Designing a minibinder against a Rothia AraC effector-binding domain

The target was an AraC effector-binding domain-containing protein from Rothia, possibly just one domain of the full protein.

Target sequence: MSESEEIARIEHQPALVVAGLRETVDSAAGTSELWKKVVDSIKLAGASPEHAQQIAIVFGANAENKFDFMAGVVVDSRESAEKLSLNAAEVPAGEYAIVDVAGPAPLAAATGMDYLLGTFLPQRGLRAAGPTLEVFGPGNTNAEDYMMQVWIPVRSL

The starting binder was a helical miniprotein of 67 residues: MDIYEEMKRLFQEQYEIYKEMLKEIDENVDDDEERERLKEEAWEEFREEMFGLFPELLRKVQEAERR

Folding the sequences together gives this model.
Amino acid sequence: MSESEEIARIEHQPALVVAGLRETVDSAAGTSELWKKVVDSIKLAGASPEHAQQIAIVFGANAENKFDFMAGVVVDSRESAEKLSLNAAEVPAGEYAIVDVAGPAPLAAATGMDYLLGTFLPQRGLRAAGPTLEVFGPGNTNAEDYMMQVWIPVRSL
Amino acid sequence: MDIYEEMKRLFQEQYEIYKEMLKEIDENVDDDEERERLKEEAWEEFREEMFGLFPELLRKVQEAERR
Repeated sequence: MSESEEIARIEHQPALVVAGLRETVDSAAGTSELWKKVVDSIKLAGASPEHAQQIAIVFGANAENKFDFMAGVVVDSRESAEKLSLNAAEVPAGEYAIVDVAGPAPLAAATGMDYLLGTFLPQRGLRAAGPTLEVFGPGNTNAEDYMMQVWIPVRSL
Repeated sequence: MDIYEEMKRLFQEQYEIYKEMLKEIDENVDDDEERERLKEEAWEEFREEMFGLFPELLRKVQEAERR
């Protein structure tokens, strides 16, 4: 945890367009199925999903145990998402709390979000201003040394 | 008890359970294909357990912010 605290920061990020699919999911298997659909659409369009920046967007929990969730990849425009037969979501430019986390992706993502929401933001008088982004790095998401980032848009009181 | 420390402990606990399952599979299963199948199942179970903890984190943070 001290490592996460040392590498967490506030950064201004430009706007992004994420091409993907958004669904209400109630299980990890549901998120896997959603990712498969996204990957399949990219492959059918003749592109390589491994060369795209993969991002999940967690819009929140509804019905207490179900997530409004998007699996996707960063693209350069809404037109690019349409060519992949995917939906476009715009991630606004702004100030983001960002933490680098290590570990298998489910653990890394949860740990990063817990740290930002529970420690980093409160210590700075900040609050979340939108959905959480899970920004995946390259390589094997099962590995103990896997690296990814968690981003949370922020605002002052 | 600090909500951050409680959730951190729960996340790590699930990861330790998963690692113990992998160790037991490696120690007790000789067939390569069955061993890999069981490890895939352990991974998916770990993912489901972590997924189940996420709404609890969000709910507890939201409750703290409402004070």

The site spanned the target's helical residues between Pro106 and Gly118, a stretch from Val25 to Ser32, and strands bearing Val58 and Phe67. All structures and effects described here were predicted, and none came from a binding measurement. Each step mutated the reference, meaning the best binder up to that point.

1. Y4F + K8L + F54M + R59L. Binder Tyr4 had rested on the target's Asp114 and Gly118, Lys8 on its Met1, and Phe54 on its Phe67, Ala110 and Met113, while Arg59 had no steady partner. The combination was predicted to strengthen binding and became the reference. Phe4 added target Leu117, Leu8 moved to Thr111, Leu59 found Ala63, and Met54 kept the old partners. Trading two charged side chains for leucines probably extended the nonpolar face, though no mutation could be credited alone.

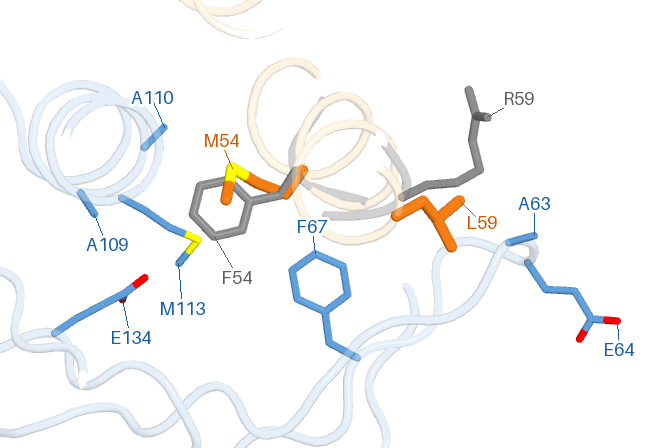
F54M and R59L near target Ala63, Phe67, Ala110 and Met113, with old side chains in gray, new ones in orange and target residues in blue. The close-ups each come from a single predicted structure, whose polar contacts are dashed; the discussion ignores those that don't recur across predictions.

2. Q12L + L57F. In the binder, Gln12 had only grazed target Leu107, and Leu57 lay against target Met113 and Asp114. By the model, the double mutant was more likely to bind, and it was carried forward. Leu12 remained marginal, whereas Phe57 also reached the target's Leu117. Elsewhere, binder Leu59 gained target Ala61 and Asn62, and Phe11 lost Asp114. The larger ring plausibly covered the target helix better, but its effect was not isolated.

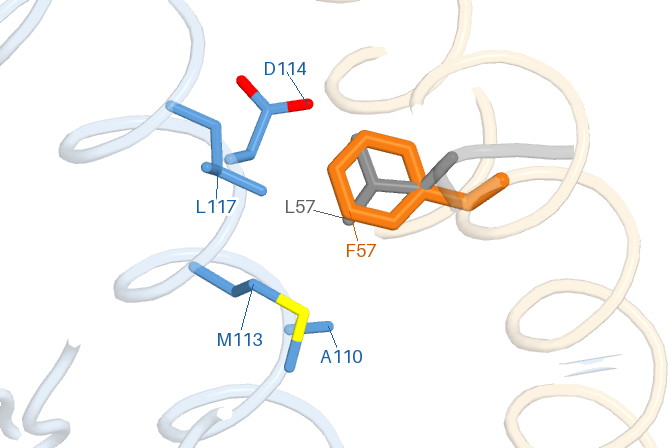
L57F beside target Met113, Asp114 and Leu117.

3. F4A. The ring of binder Phe4 had spanned the target's Asp114, Leu117 and Gly118. Cutting it back was predicted to weaken binding, so the reference stood. Ala4 touched only Gly118. Glycine leaves a flat patch on a helix, and a methyl group was presumably too small to cover it and its neighbours.

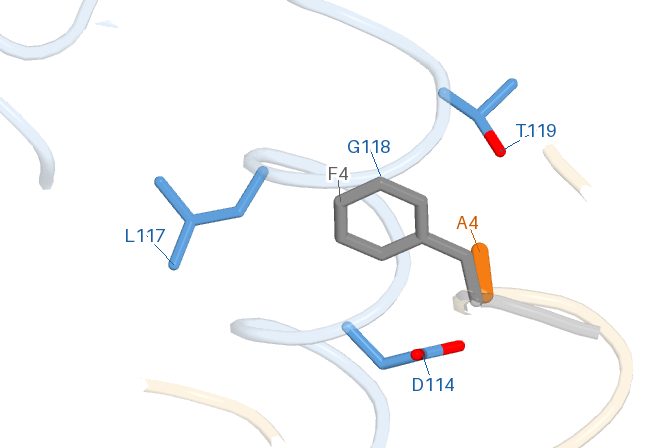
F4A with target Asp114, Leu117 and Gly118.

4. E48F. Binder Glu48 had packed on target Ser27 and Ala28 and hydrogen-bonded to the backbone of Ala28 and Ala29. The model made this mutant far less likely to bind, and it was dropped. The binder shifted, with Phe48 lying on the target's Trp35, Lys36 and Val39 and making a backbone hydrogen bond to Ser32. Binder Arg47 also lost its bond to target Thr31. A carboxylate suits the exposed backbone NH groups at the start of a helix, so Glu48 had probably helped fix the pose in a way a phenyl ring could not.

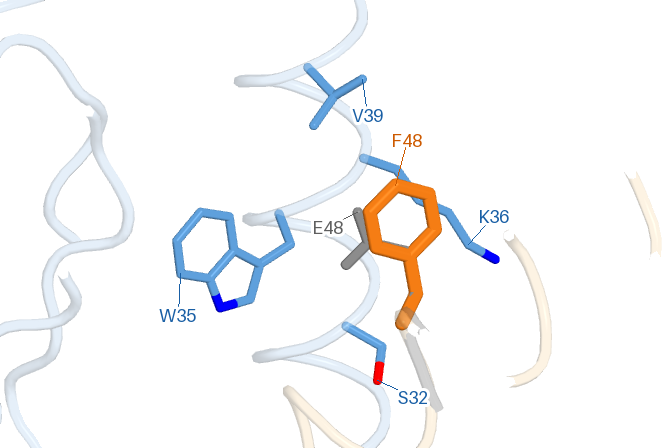
E48F in an overlay of the two binders, with target Ser32, Trp35, Lys36 and Val39.

5. P55V. Pro55, within the binder's second helix, had touched target Asn65 and Phe67. Valine was predicted to stabilize the complex, and this design took over as the reference. Val55 touched only Asn65, so the contacts did not explain the gain. Restoring the backbone NH that proline lacks may have given a more regular helix.

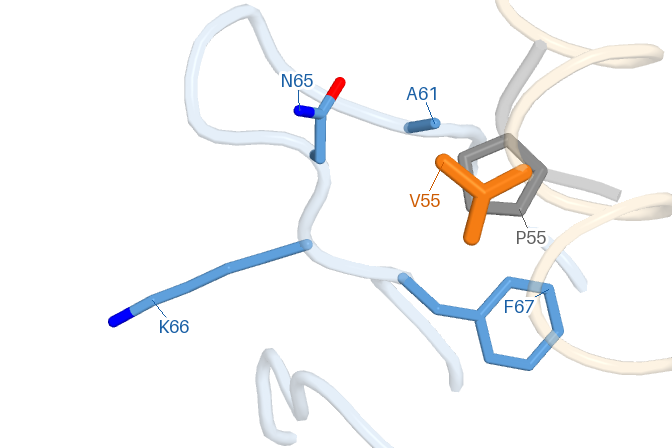
P55V next to target Asn65 and Phe67.

6. F4R. This step again replaced the binder ring lying over target Asp114, Leu117 and Gly118. The result was less likely to bind, by the model, and was set aside. Arg4 kept only Gly118 and made no salt bridge to Asp114. As with alanine, the likely cost was the loss of a flat surface against the helix.

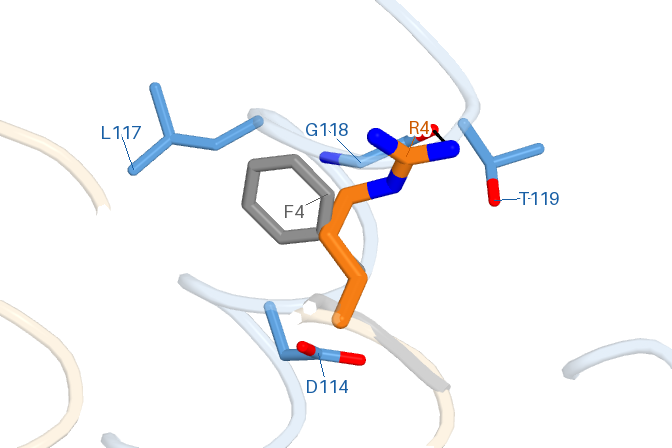
F4R with target Asp114, Leu117 and Gly118.

7. F11W. Binder Phe11 had sat on target Ala110. Predicted binding was essentially unchanged, and phenylalanine stayed. Trp11 kept Ala110 and added target Asp114, suggesting that there was room for a larger ring but little to gain from it.

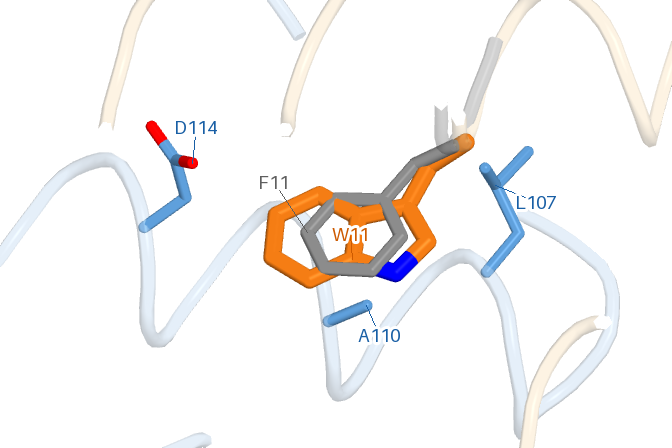
F11W near target Ala110 and Asp114.

8. F4Y + M21A + R47A + L58M. Binder Phe4 had covered the patch around target Gly118, and Met21 had no steady target contact. Arg47 had hydrogen-bonded to the target's Thr31, Ser32 and Ala28 backbone, and Leu58 had packed on its Val58, Gly60, Ala61 and Phe67. The mutant was about as likely to bind, by the model, and was not adopted. Tyr4 kept the same partners, Ala21 made no steady contact, Ala47 merely brushed target Ala28, and Met58 lay on target Phe67 and Met113. Either the arginine's bonds mattered little or the other changes offset their loss.

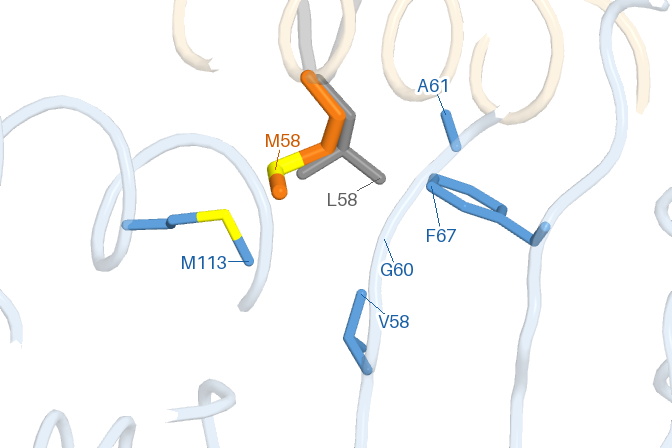
L58M among target Val58, Gly60, Ala61, Phe67 and Met113.

9. Y15H + M50P + V55D + Q62V. Binder Tyr15 had touched target Pro104 and Leu107, Met50 the target's Pro106 and Leu107, and Val55 its Asn65. Binder Gln62 had hydrogen-bonded to the backbone of target Ala61. The set was predicted to destabilize the complex severely and was discarded. The model could not place the binder reliably, so there were no new contacts to interpret. A helix-disrupting proline and a charge near target Phe67 were plausible causes, though neither was tested alone.

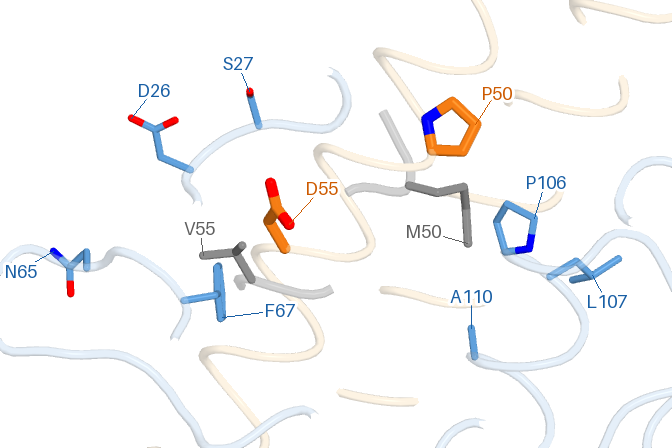
V55D and M50P with target Asn65, Phe67, Pro106 and Leu107.

10. L12V + F51Y + F57Y + Q62N. Binder Leu12 had skimmed target Leu107, and Phe51 had nestled among target Val25 to Ala28, Thr31 and Phe67. Phe57 had lain on the target's Met113, Asp114 and Leu117, and Gln62 had bonded to its Ala61. Predicted binding weakened, leaving the reference in place. Both tyrosines kept their packing and added hydrogen bonds, Tyr51 to the backbone of target Val25, Ser27 and Phe67, and Tyr57 to target Asp114. Val12 stayed marginal, and Asn62 lost its hold on the target. The new bonds may not have repaid the cost of stripping water from the hydroxyls, or the shorter side chains may have been responsible.

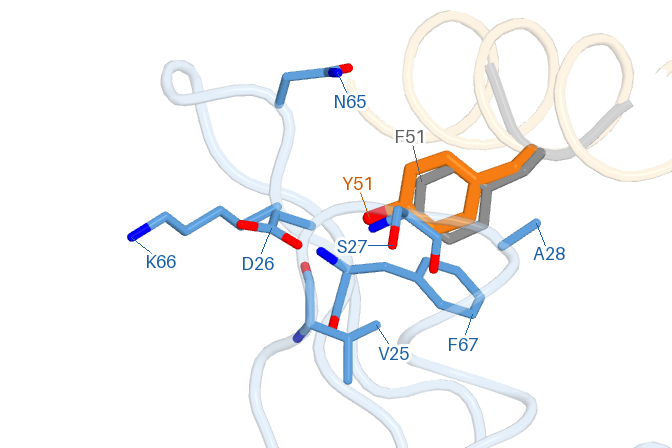
F51Y among target Val25, Ser27, Ala28 and Phe67.

11. F4Q + F11L + Y15V + F57L. These four binder rings had lined the target from Pro104 and Leu107 (Tyr15), past Ala110 (Phe11), to Asp114 and Leu117 (Phe4 and Phe57). A large loss of binding was predicted, and the mutations were not kept. Gln4 touched target Gly118 and hydrogen-bonded to Thr119, and Leu11 held on to Ala110, but Val15 lost Pro104 and neither Gln4 nor Leu57 reached Leu117. Thinning the aromatic face along its whole length probably left the target helix poorly covered.

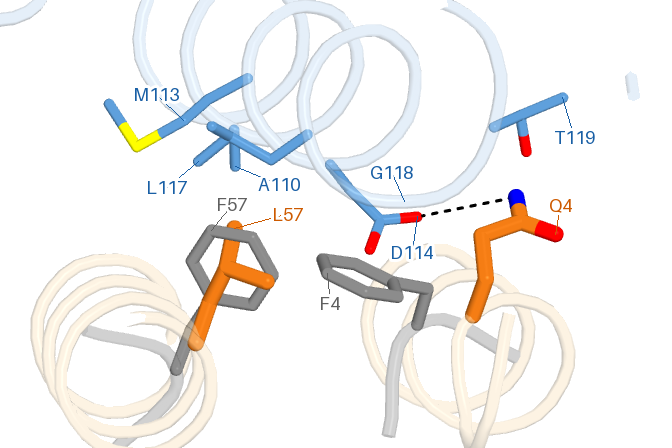
F4Q and F57L along target Met113, Asp114, Leu117, Gly118 and Thr119.

12. F4S + M7N + R47S + E48I. Binder Phe4 had packed around target Gly118, Met7 had barely reached target Asp114, and Arg47 and Glu48 had hydrogen-bonded to the target between Ala28 and Ser32. By the model, this variant was much less likely to bind, and it too was dropped. Ser4 bonded to target Asp114 and Thr119 but lost Leu117, while Asn7, Ser47 and Ile48 made only glancing contacts. Losing both the ring and the glutamate probably mattered most, given steps 3, 4 and 6.

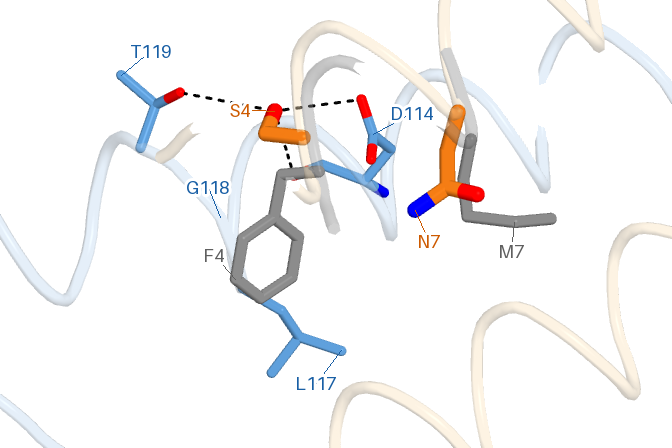
F4S and M7N near target Asp114, Gly118 and Thr119.

13. F4L + R47A + F51L + Q62E. Binder Phe4 had spanned target Asp114, Leu117 and Gly118, and Phe51 had filled the space between target Val25, Thr31 and Phe67. Arg47 and Gln62 had hydrogen-bonded near the target's Thr31 and Ala61, respectively. Together the mutations were predicted to destabilize the complex, so the reference remained. Leu4 retained only target Leu117, Leu51 only Ser27 and Phe67, and both Ala47 and Glu62 were left barely in contact. Since R47A had been tolerated in step 8, the smaller leucines were reasonable, if unproven, suspects.

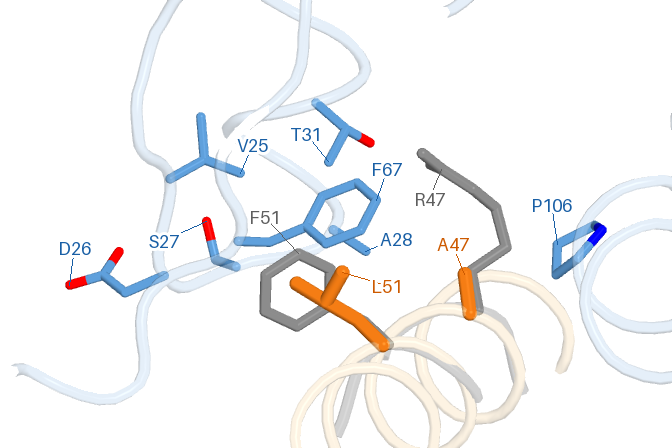
F51L and R47A with target Val25, Ser27, Ala28, Thr31 and Phe67.

14. F4Y + F46W. Binder Phe4 had lain on target Asp114, Leu117 and Gly118, and Phe46 on target Pro104 and Pro106. The pair made no real difference to predicted binding and was not retained. Tyr4 matched the old contacts, and Trp46 added target Leu107. Both positions apparently accepted another aromatic ring, which also suggested that Y4F had contributed little in step 1.

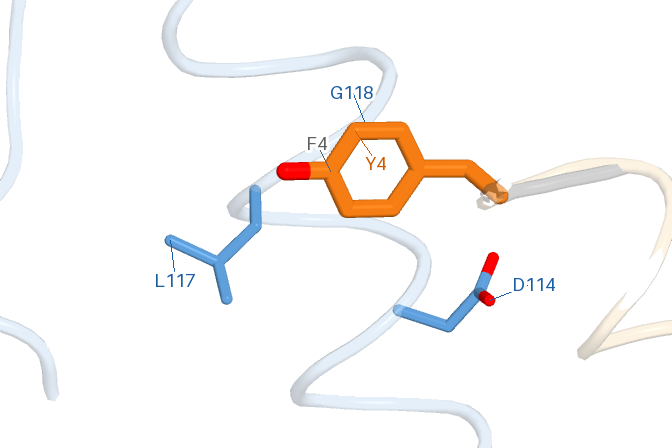
F4Y over target Asp114, Leu117 and Gly118.

15. R9A. Binder Arg9 had made no steady contact with the target. The complex was predicted to be about as stable as before, and the reference was kept. Ala9 likewise found no partner, as expected of a helix-friendly substitution outside the interface.

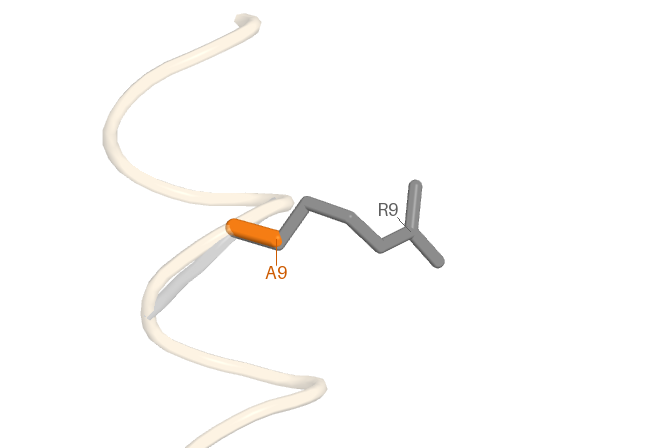
R9A, with no target residue near enough to be drawn.

16. L58F. Binder Leu58 had packed against the target's Val58, Gly60, Ala61 and Phe67. The model rated the mutant about equally likely to bind, so leucine stayed. Phe58 kept target Val58 and Phe67 but exchanged Gly60 and Ala61 for Met113. Much as with methionine in step 8, one nonpolar fit seemed to substitute for another.

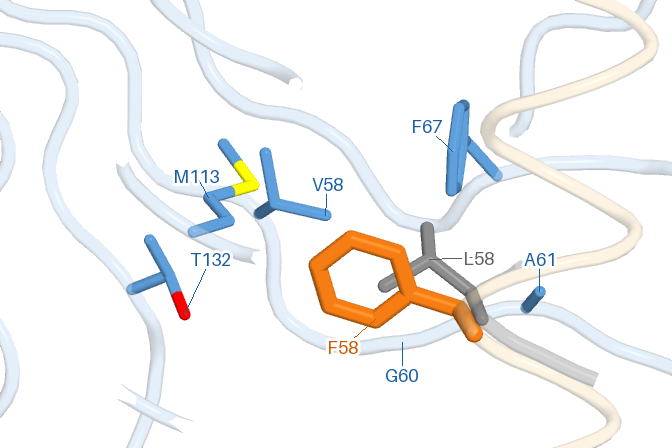
L58F among target Val58, Gly60, Ala61, Phe67 and Met113.

The best design overall came from step 5 and carried Y4F + K8L + Q12L + F54M + P55V + L57F + R59L. By the model, it was far more likely to bind than the starting design, and its interface was predicted with confidence.

Final sequence: MDIFEEMLRLFLEQYEIYKEMLKEIDENVDDDEERERLKEEAWEEFREEMFGLMVEFLLKVQEAERR

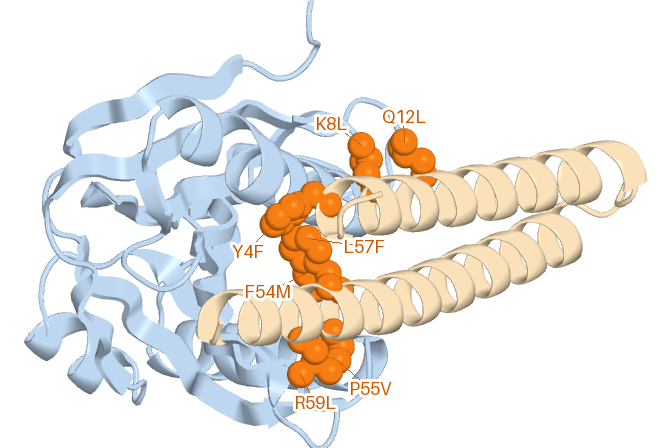
The whole final complex, with the target in pale blue, the binder in pale orange and the side chains that differ from the start as orange spheres.

For this target, the predictions favored a broad nonpolar face with a polar anchor at its edge. The clearest single-position evidence was for an aromatic ring at binder position 4, over target Leu117 and Gly118, and for binder Glu48 against the backbone of target Ala28 and Ala29. Combined mutations also supported phenylalanine at binder positions 51, beside target Val25 and Phe67, and 57, on target Met113 and Leu117. Binder Tyr15, Trp43, Phe46 and Met50 covered the target's Pro104 to Leu107 region, though none was tested alone. Binder position 55 preferred valine to proline, and leucines at 8 and 59 and methionine at 54 arrived together in a favorable step. Positions 11, 46 and 58 tolerated larger rings without predicted gain. The predictions argued against small or charged residues at position 4, a hydrophobic replacement for Glu48, and giving up aromatic packing for extra hydrogen bonds.